# An antibody Fv against the helical surface of YqzC

The starting antibody Fv covered a largely helical patch of YqzC, an uncharacterized protein from Bacillus subtilis. The patch offered a cluster of aspartates, exposed hydrophobic side chains, and a histidine and lysine beside a short loop.

Target sequence: AVKDNKTVTEQDVNNYLDSKKLVSVNRDEYQKLLDSKEKSLNNDSGSDTKSDKVKTYKLTIKDGMSTADVSAILEKEGIISSAQDFNDYVIDAGYHKEIRAGEFKVKSDMSFKKIVKTLTR

Starting Fv: VH: QVQLVQSGAEVKKPGASVKVSCKASGYTFTYYAINWVRQAPRQGLEWMGMIVFNSGDTRYAQKFKDRVTMTRDTSTSTVYMELSSLRSEDTAVYYCARLRFSYSIGRSGDYWGQGTLVTVSS VL: DIVMTQTPLSLSVTPGQPASISCRSSESLLYSDGDNYLYWYLHKPGQPPQLLIYLASYRYSGVPDRFSGSGSGTDFTLKISRVEAEDVGVYYCMQAYSLPPTFGGGTKVEIK

The predicted pose of the binder on its target:
């Protein structure tokens, strides 16, 4: 398993490959396949585009949904860039109990403040 | 490393106002809230309100809403708490704090200022 | 506002012995994300309050493992398995389930 908290050294990689009887040729070929797949996905996503198109999403909040649930949906739909950042914002500012069930129109150019204001009306 | 440094002790007469500063250092303050908590002599901790540093939004405890104003200056990374119409009951140590309510890896830290003693006496 | 009730008001503990502090809230602190928004603080003389336990049961960074929190809903407990001299001070529970955050009345822990 790769250590998550530290920079993986060249020695760590070499030790792992040796332990698995793997050679660098297989790793190099594997990496080429990943790079080709990633380029294909990025071309579809329009990698040069700054947010020149505002996405609008009709968010449905049901009773029992947490701020984490709402944040995950907003990130998935491209309204916010980080569910963790939004969730922390809402909870640490004490808004998490003030988000209401209902349907809300949210846009990708809204600040966290404006999204929270929309969801707490 | 985040550090909160408060202004020094103050002595005030009843009816005056006090403005306590809380300067943050050590990293960016994008989305956090600074809370103000006080402790009067022989009393417990009492939350007064908060200000979200990025937006300037404030939330005040009902007890203080008519007498407290919290502001921030983004250029100096400083928040202020002003309490007006002071009474002897307002004698307390006033703390600013970044209180963590959420769980967030990489954003650890419940940080408290050193406290500011405000004495209100005739 | 959510009322937080701590018991006992004070404890006098022989060093090395366990201590237990109770906190009750007037409303459930269990949020829909599955967490209880209950926090334990230690306030030592001459220092600002310091966080011991967040979200009812998680030990804050650097807090010795002799401190543990438990409970859910409205009933919460802080336990110190072996009280040491540096544990002297006033312990507070606090809720952040809803605004305003509110503190318990405190439990003073002294060494006998």
């Amino acid at each position: 398993a790769v250590k998550d908290n530290k920079t993986v050294t060249e020695q760590d990689v070499n030790n792992y490959l040796d332990s698995k009887k793997l050679v660098s040729v297989n790793r190099d070929e594997y990496q080429k396949l990943l790079d080709s797949k990633e380029k294909s996905l990025n071309n579809d996503s329009g990698s040069d585009t700054k947010s020149d198109k505002v996405k609008t999403y009709k968010l449905t909040i049901k009773d029992g949904m947490s701020t984490a649930d709402v944040s995950a949906i907003l990130e998935k739909e491209g309204i916010i860039s980080s569910a963790q950042d939004f969730n922390d914002y809402v909870i640490d500012a004490g808004y998490h109990k003030e988000i209401r069930a209902g349907e809300f129109k949210v846009k990708s150019d809204m600040s966290f403040k404006k999204i929270v204001k929309t969801l707490t009306r | 490393q985040v550090q909160l440094v408060q202004s020094g002790a103050e002595v005030k007469k009843p009816g005056a106002s006090v403005k306590v500063s809380c300067k943050a250092s050590g990293y960016t303050f994008t989305y956090y809230a600074i809370n103000w908590v006080r402790q009067a002599p022989r009393q417990g901790l009492e939350w007064m309100g908060m200000i979200v540093f990025n937006s300037g939004d404030t939330r005040y405890a009902q007890k203080f809403k008519d007498r407290v104003t919290m502001t921030r200056d983004t250029s100096t990374s400083t928040v202020y708490m002003e309490l007006s119409s002071l009474r002897s009951e307002d004698t307390a140590v006033y703390y600013c704090a970044r209180l963590r309510f959420s769980y967030s890896i990489g954003r650890s830290g419940d940080y408290w200022g050193q406290g500011t003693l405000v004495t209100v006496s005739s | 506002d959510i009322v937080m009730t701590q018991t006992p008001l004070s404890l006098s503990v022989t060093p090395g012995q366990p201590a237990s502090i109770s906190c009750r809230s007037s409303e459930s602190l269990l949020y829909s994300d599955g967490d209880n928004y209950l926090y334990w603080y230690l306030h030592k003389p001459g220092q600002p309050p310091q966080l011991l336990i967040y979200l009812a049961s998680y030990r804050y960074s650097g807090v010795p493992d002799r401190f543990s929190g438990s409970g859910s809903g409205t009933d919460f407990t802080l336990k110190i398995s072996r009280v040491e001299a540096e544990d002297v001070g006033v312990y507070y529970c606090m809720q952040a389930y809803s605004l305003p955050p509110t503190f318990g009345g405190g439990t003073k822990v002294e060494i006998k």

Binder residues carry HC (heavy chain) or LC (light chain) and are numbered sequentially along each chain; residues without a prefix belong to the target. All structures and binding effects described here came from computation rather than measurement. Each mutant was built on, and compared with, the best design so far, called the template.

## The acidic helix and its flanks

With HC Ser102→Asn, HC Arg107→Lys and LC Tyr97→Asp, predicted binding was on par with that of the starting template, which was kept. HC Asn102 retained the hydrogen bond to Asp88 but lost the side-chain bond to Asp92, and HC Lys107 paired with Asp88 but not Asp85. LC Asp97 gained a salt bridge to Lys97, possibly offsetting those losses.

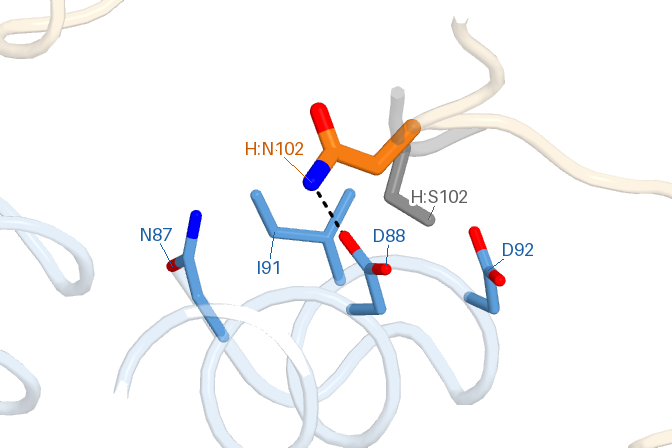
HC Ser102→Asn near Asp88, Ile91 and Asp92, with the old side chain gray, the new one orange and target residues blue. Dashes in these pictures mark polar contacts in a single prediction; only those that persist from model to model count as bonds in the text.

In the HC Tyr31→Ile mutant, the modelled interaction was preserved, and the template stayed. The tyrosine had rested against Tyr89 and Phe112, whereas isoleucine met Leu41, suggesting that this aromatic ring was dispensable.

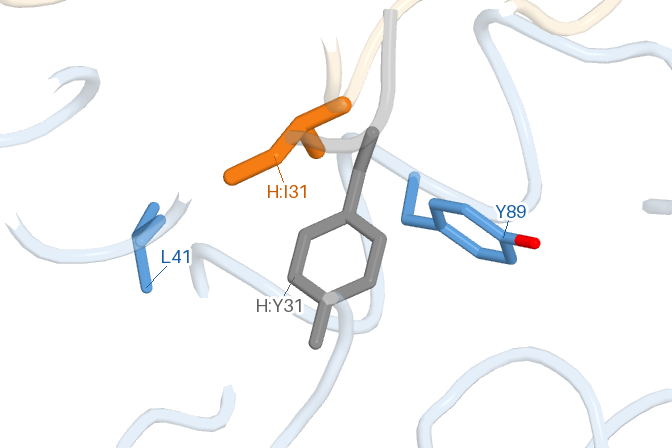
HC Tyr31→Ile with target Leu41 and Tyr89.

For HC Val52→Met, the call was no difference in predicted binding, so valine remained. The longer methionine lay against Tyr89 and Ala93, which valine had only grazed, but the pose shifted and the salt bridge from HC Asp57 to Lys113 was lost.

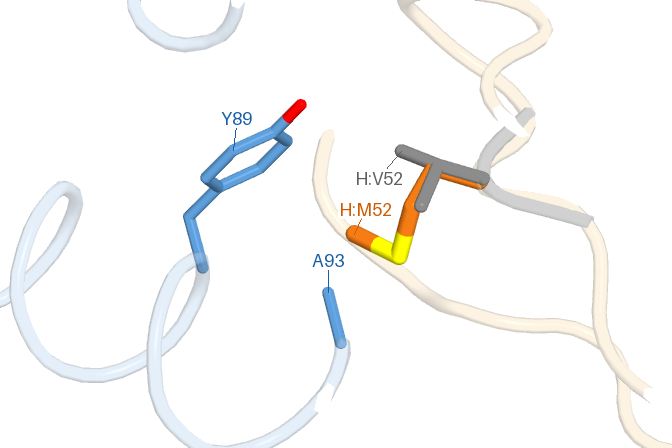
HC Val52→Met beside target Tyr89 and Ala93.

Together, HC Arg59→Asp, HC Phe101→Arg, HC Arg107→His and LC Tyr31→Asn amounted to a large predicted setback and were dropped. No reliable pose emerged. In the template, the two arginines had paired with target carboxylates, HC Phe101 had covered Ile91 and Asp92, and LC Tyr31 had lain against Ser66, His96 and Lys97. Any of these could have mattered.

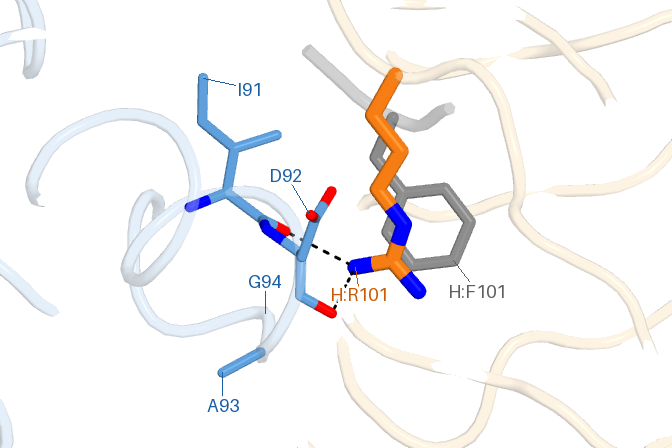
HC Phe101→Arg with target Ile91, Asp92, Ala93 and Gly94.

After HC Ser104→Asn, LC Asp33→Glu and LC Tyr97→Glu, the binder was predicted to hold the target far more loosely than the template, which stayed. HC Ser104 had hydrogen-bonded to Asp88 and LC Tyr97 to Lys97, while LC Asp33 had hardly reached Ser66. The mutant could not be placed with confidence, leaving the size of the loss unexplained.

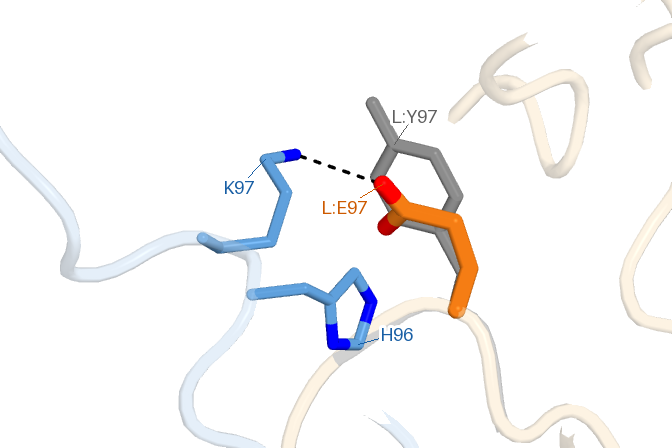
LC Tyr97→Glu beside target His96 and Lys97.

## The heavy chain around Tyr89 and Phe112

After HC Tyr31→Asn, the computed affinity was about the same, and the substitution was not kept. The small amide gave up Phe112, still touched Tyr89, and hydrogen-bonded to Glu38 and Asn42. In the shifted pose, CDR-H3 lost contacts with Gln84, Asp85 and Ile91, perhaps cancelling the gain.

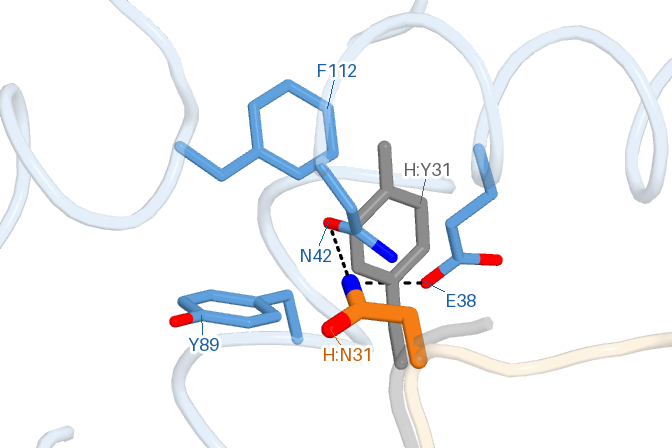
HC Tyr31→Asn among target Glu38, Asn42, Tyr89 and Phe112.

With HC Tyr31→Lys, HC Asn54→Ser and LC Tyr58→Asn, predicted binding was better than that of the template, and this mutant replaced it. HC Lys31 touched Phe112 but no longer Tyr89, and the other two positions had no lasting target contact before or after. The pose moved and shed links to Gln84 and Asp85, so the contacts did not explain the improvement.

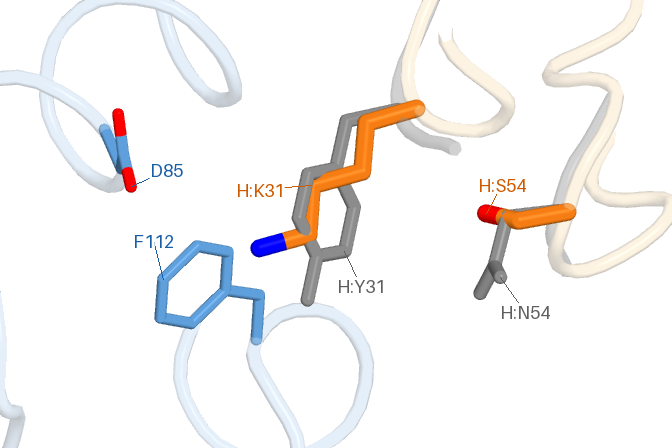
HC Tyr31→Lys and HC Asn54→Ser with target Asp85 and Phe112.

In the mutant carrying HC Ala33→Asn, HC Ser55→Asp and HC Arg100→Val, the modelled interaction was strengthened, and all three were carried forward. Two marginal contacts became hydrogen bonds: HC Asn33 reached the Asp92 backbone, and HC Asp55 bonded to Tyr89, Tyr95 and, through its backbone, Lys113. HC Val100 stayed against Asp92 but gave up the arginine's salt bridges to Asp88 and Asp92. The new bonds may have outweighed that loss, although no substitution was tested alone.

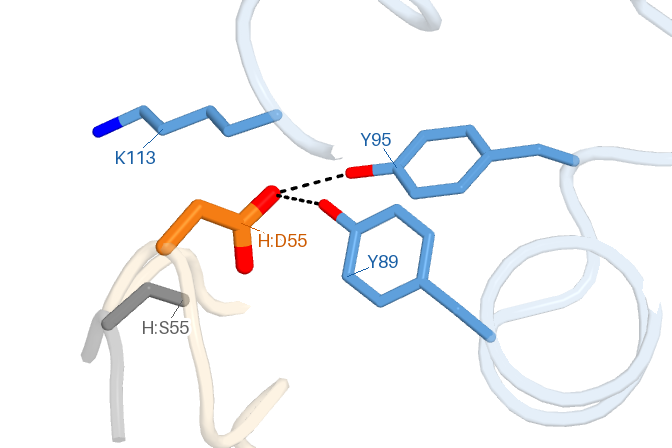
HC Ser55→Asp with target Tyr89, Tyr95 and Lys113.

## The light chain at His96 and Lys97

For LC Tyr97→Leu, the call was better predicted binding, making this the template. Leucine kept the backbone hydrogen bond to His96 and the packing against Lys97, while losing the hydrogen bond to that lysine. The smaller side chain may have let the Fv settle more favorably, since LC Tyr37 now met His96, HC Phe101 regained Ile91, and HC Asp57 paired with Lys113.

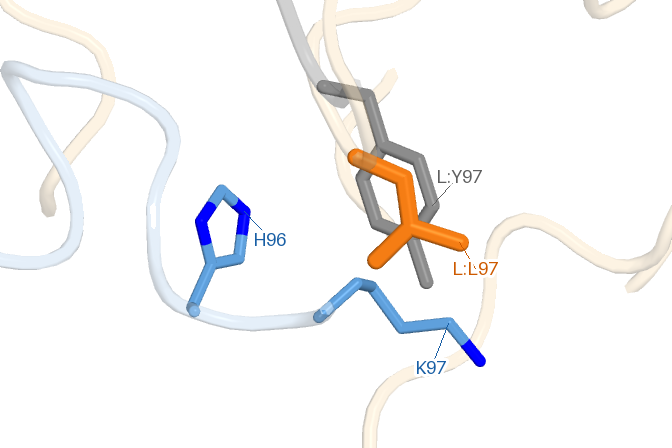
LC Tyr97→Leu beside target His96 and Lys97.

LC Tyr31→Leu was, in sum, a predicted setback and was discarded. The tyrosine had spanned Ser66, Thr67, His96 and Lys97, hydrogen-bonding to the backbones of Thr67 and His96. Leucine, with neither ring nor hydroxyl, touched only His96, which probably loosened the grip across these two target segments.

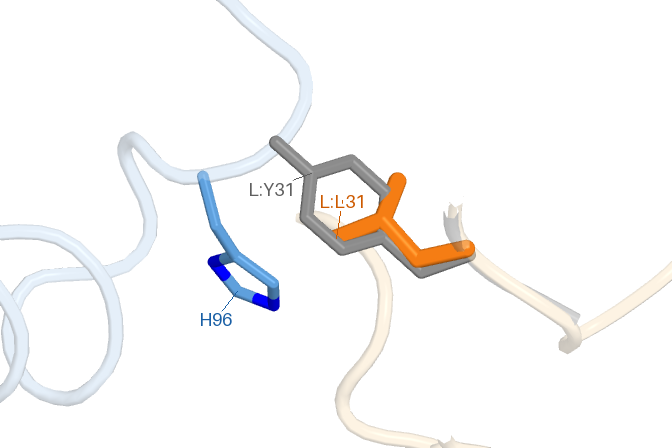
LC Tyr31→Leu next to target His96.

## The CDR3 loops and the patch at Ala93

After HC Gly106→Ala, the binder was expected to hold on about as tightly as the template, so glycine stayed. Neither residue touched the target consistently. Contacts appeared elsewhere with Lys3 and Thr7, while HC Ser104 lost its bond to Asp88.

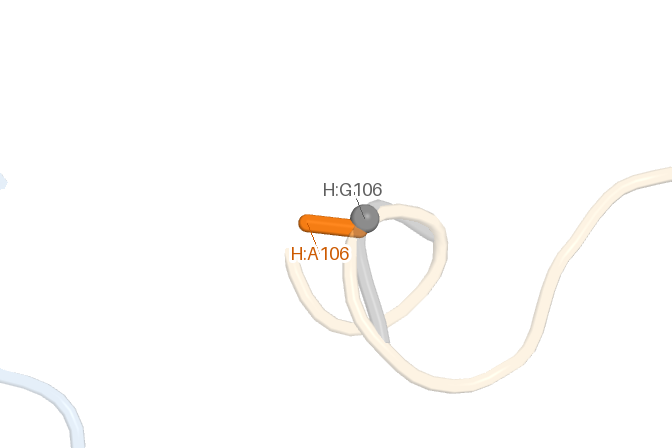
HC Gly106→Ala, with no target residue near enough to draw.

After HC Val52→Ile, HC Arg107→Glu and LC Leu97→Asp, the computed affinity was essentially unchanged, as was the template. Isoleucine covered Tyr89 and Ala93 as valine had, and HC Glu107 lost the arginine's faint contact with Asp88. LC Asp97 added a salt bridge to Lys97, but LC Tyr37 and LC Ala96 let go of His96, a possible counterweight.

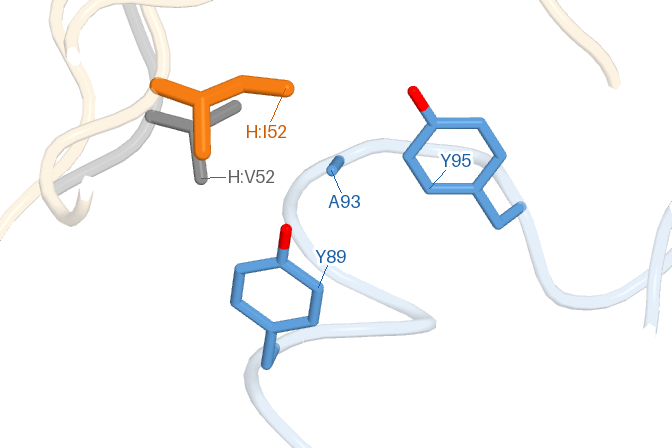
HC Val52→Ile near target Tyr89, Ala93 and Tyr95.

With HC Thr30→Arg, HC Ser54→Leu and HC Phe101→Val, predicted binding was worse than that of the template, which was retained. HC Arg30 newly reached Val23, Ser24 and Val25, and HC Leu54 settled against Tyr89 and Phe112. HC Val101 kept Ile91 and its backbone bond to Asp92 but no longer packed against that aspartate. Added peripheral contacts may have failed to repay thinner packing at the center.

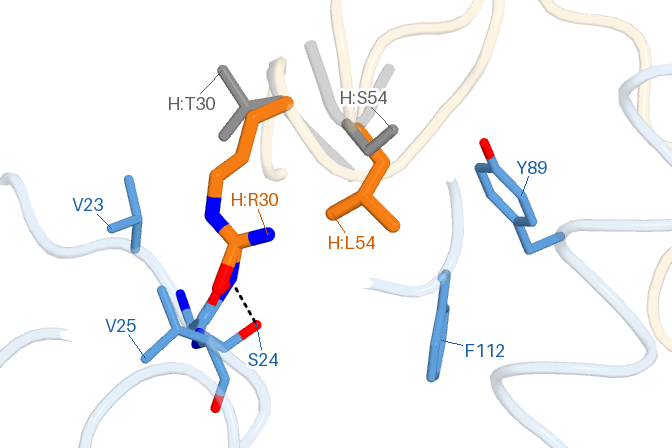
HC Thr30→Arg and HC Ser54→Leu with target Val23, Ser24, Val25, Tyr89 and Phe112.

In the LC Ser98→Glu mutant, the modelled interaction was preserved, and the template stood. Glutamate leaned on Lys97 just as serine had, forming no salt bridge despite the opposite charges. The shifted pose gained ion pairs with Glu10 and Asp18 and lost one with Lys113.

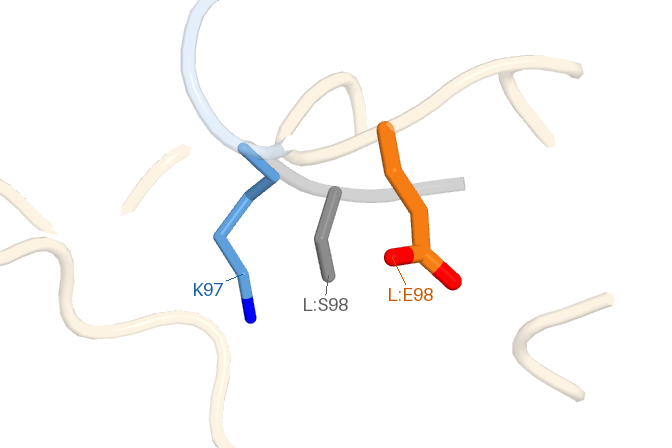
LC Ser98→Glu beside target Lys97.

For HC Val52→Ile, LC Asp35→Tyr, LC Ser98→Glu and LC Pro101→Val, the call was better predicted binding, and all four entered the template. HC Ile52 and LC Glu98 kept their predecessors' partners, and the other two positions remained without stable target contact. The effect may have been indirect: the pose shifted, bringing HC Val2 against Asn15, and HC Thr28 and HC Lys31 to Asp18. No single substitution could be credited.

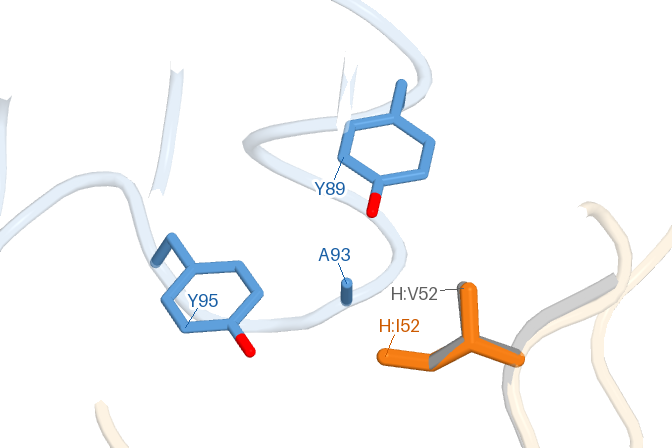
HC Val52→Ile with target Tyr89, Ala93 and Tyr95.

## The Ser66 loop and the N-terminal helix

Taken together, HC Phe101→Leu, LC Ser32→Glu and LC Glu98→Asp were a predicted setback and were not kept. HC Leu101 lost Ile91 and the backbone bond to Asp92. LC Asp98 still touched Lys97 but sat near the target's Glu98, where like charges could repel. LC Glu32 extended its reach from Ser66 to Gly64 and Met65, apparently without compensating.

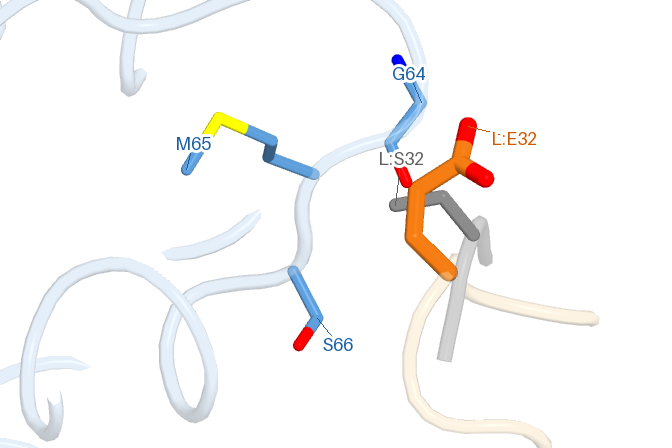
LC Ser32→Glu along target Gly64, Met65 and Ser66.

After HC Gly106→Ala on this newer template, the binder was again expected to hold on about as tightly, and glycine remained. Its backbone hydrogen bond to Gln11 disappeared with alanine, but the heavy chain exchanged its contacts at Asn15 and Asp18 in part for backbone bonds to Gln11 and Asn15. This edge seemed to tolerate several arrangements.

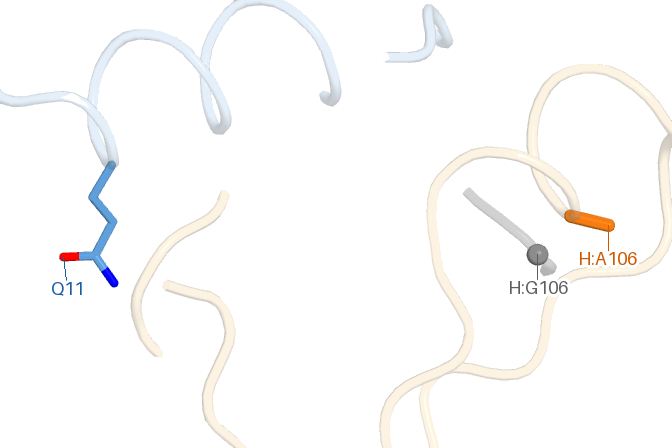
HC Gly106→Ala near target Gln11.

After LC Tyr31→Asp, the computed affinity was lower, so tyrosine was kept. Aspartate formed a salt bridge with Lys97 but surrendered the ring's packing and the hydrogen bonds to the Thr67 and His96 backbones. As with leucine, a smaller residue seemed unable to span the site.

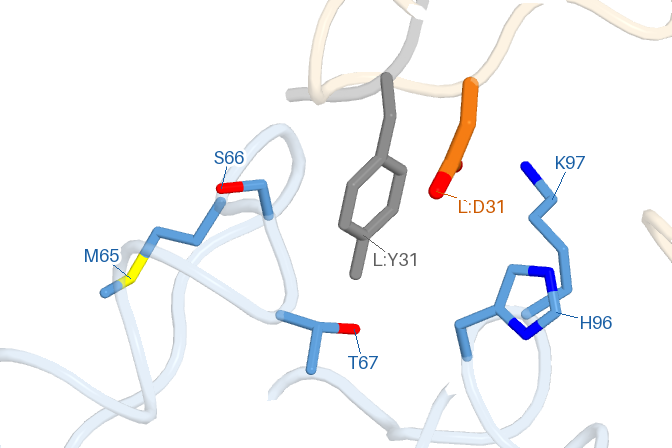
LC Tyr31→Asp with target Ser66, Thr67, His96 and Lys97.

With HC Asp55→Asn, HC Gly106→Ala, HC Arg107→Lys and LC Glu98→Gln, predicted binding was far worse than that of the template, which stayed. No trustworthy pose was obtained. The original residues had contacted Lys113, Gln11, Glu10 and Lys97, respectively. Since the alanine alone had been neutral, removing two negative charges beside target lysines or disturbing the salt bridge to Glu10 was a plausible cause.

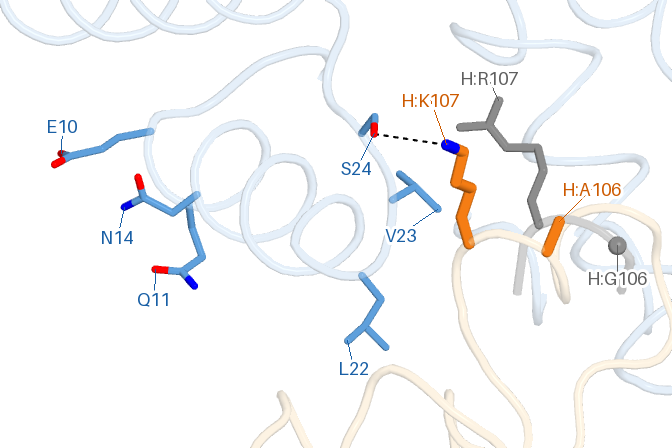
HC Arg107→Lys and HC Gly106→Ala near target Glu10, Gln11 and Asn14.

## The whole interface

The best design overall was the last template, predicted to bind far better than the start, with a confidently modelled interface. It carried HC Tyr31→Lys, HC Ala33→Asn, HC Val52→Ile, HC Asn54→Ser, HC Ser55→Asp and HC Arg100→Val, along with LC Asp35→Tyr, LC Tyr58→Asn, LC Tyr97→Leu, LC Ser98→Glu and LC Pro101→Val.

Final Fv: VH: QVQLVQSGAEVKKPGASVKVSCKASGYTFTKYNINWVRQAPRQGLEWMGMIIFSDGDTRYAQKFKDRVTMTRDTSTSTVYMELSSLRSEDTAVYYCARLVFSYSIGRSGDYWGQGTLVTVSS VL: DIVMTQTPLSLSVTPGQPASISCRSSESLLYSDGYNYLYWYLHKPGQPPQLLIYLASNRYSGVPDRFSGSGSGTDFTLKISRVEAEDVGVYYCMQALELPVTFGGGTKVEIK

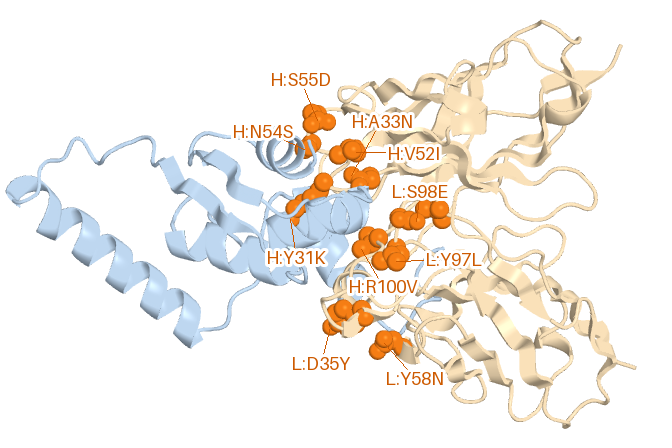
The final complex, with the target pale blue, the binder pale orange and side chains that differ from the start as orange spheres.

The predictions favored a binder anchored along the stretch from Asp88 to the target's Glu98. Single substitutions gave the clearest evidence: tyrosine at LC 31 to bridge Thr67 and His96, and leucine over tyrosine at LC 97 against Lys97. Contacts and combined mutants further suggested an aromatic ring at HC 101 over Ile91 and Asp92, small hydroxyl side chains at HC 102 and HC 104 for Asp88, and arginine at HC 59 for the target's Glu98.

Around that core, the favored design had a hydrogen-bonding amide at HC 33, an aliphatic side chain at HC 52 against Tyr89 and Ala93, and acids at HC 55 and LC 98 beside target lysines. The predictions argued against shrinking LC Tyr31 and, less directly, against replacing HC Phe101, placing an acid close to the target's Glu98, or altering several charged contacts at once. Extra salt bridges or peripheral contacts were not, by themselves, a dependable route to better predicted binding.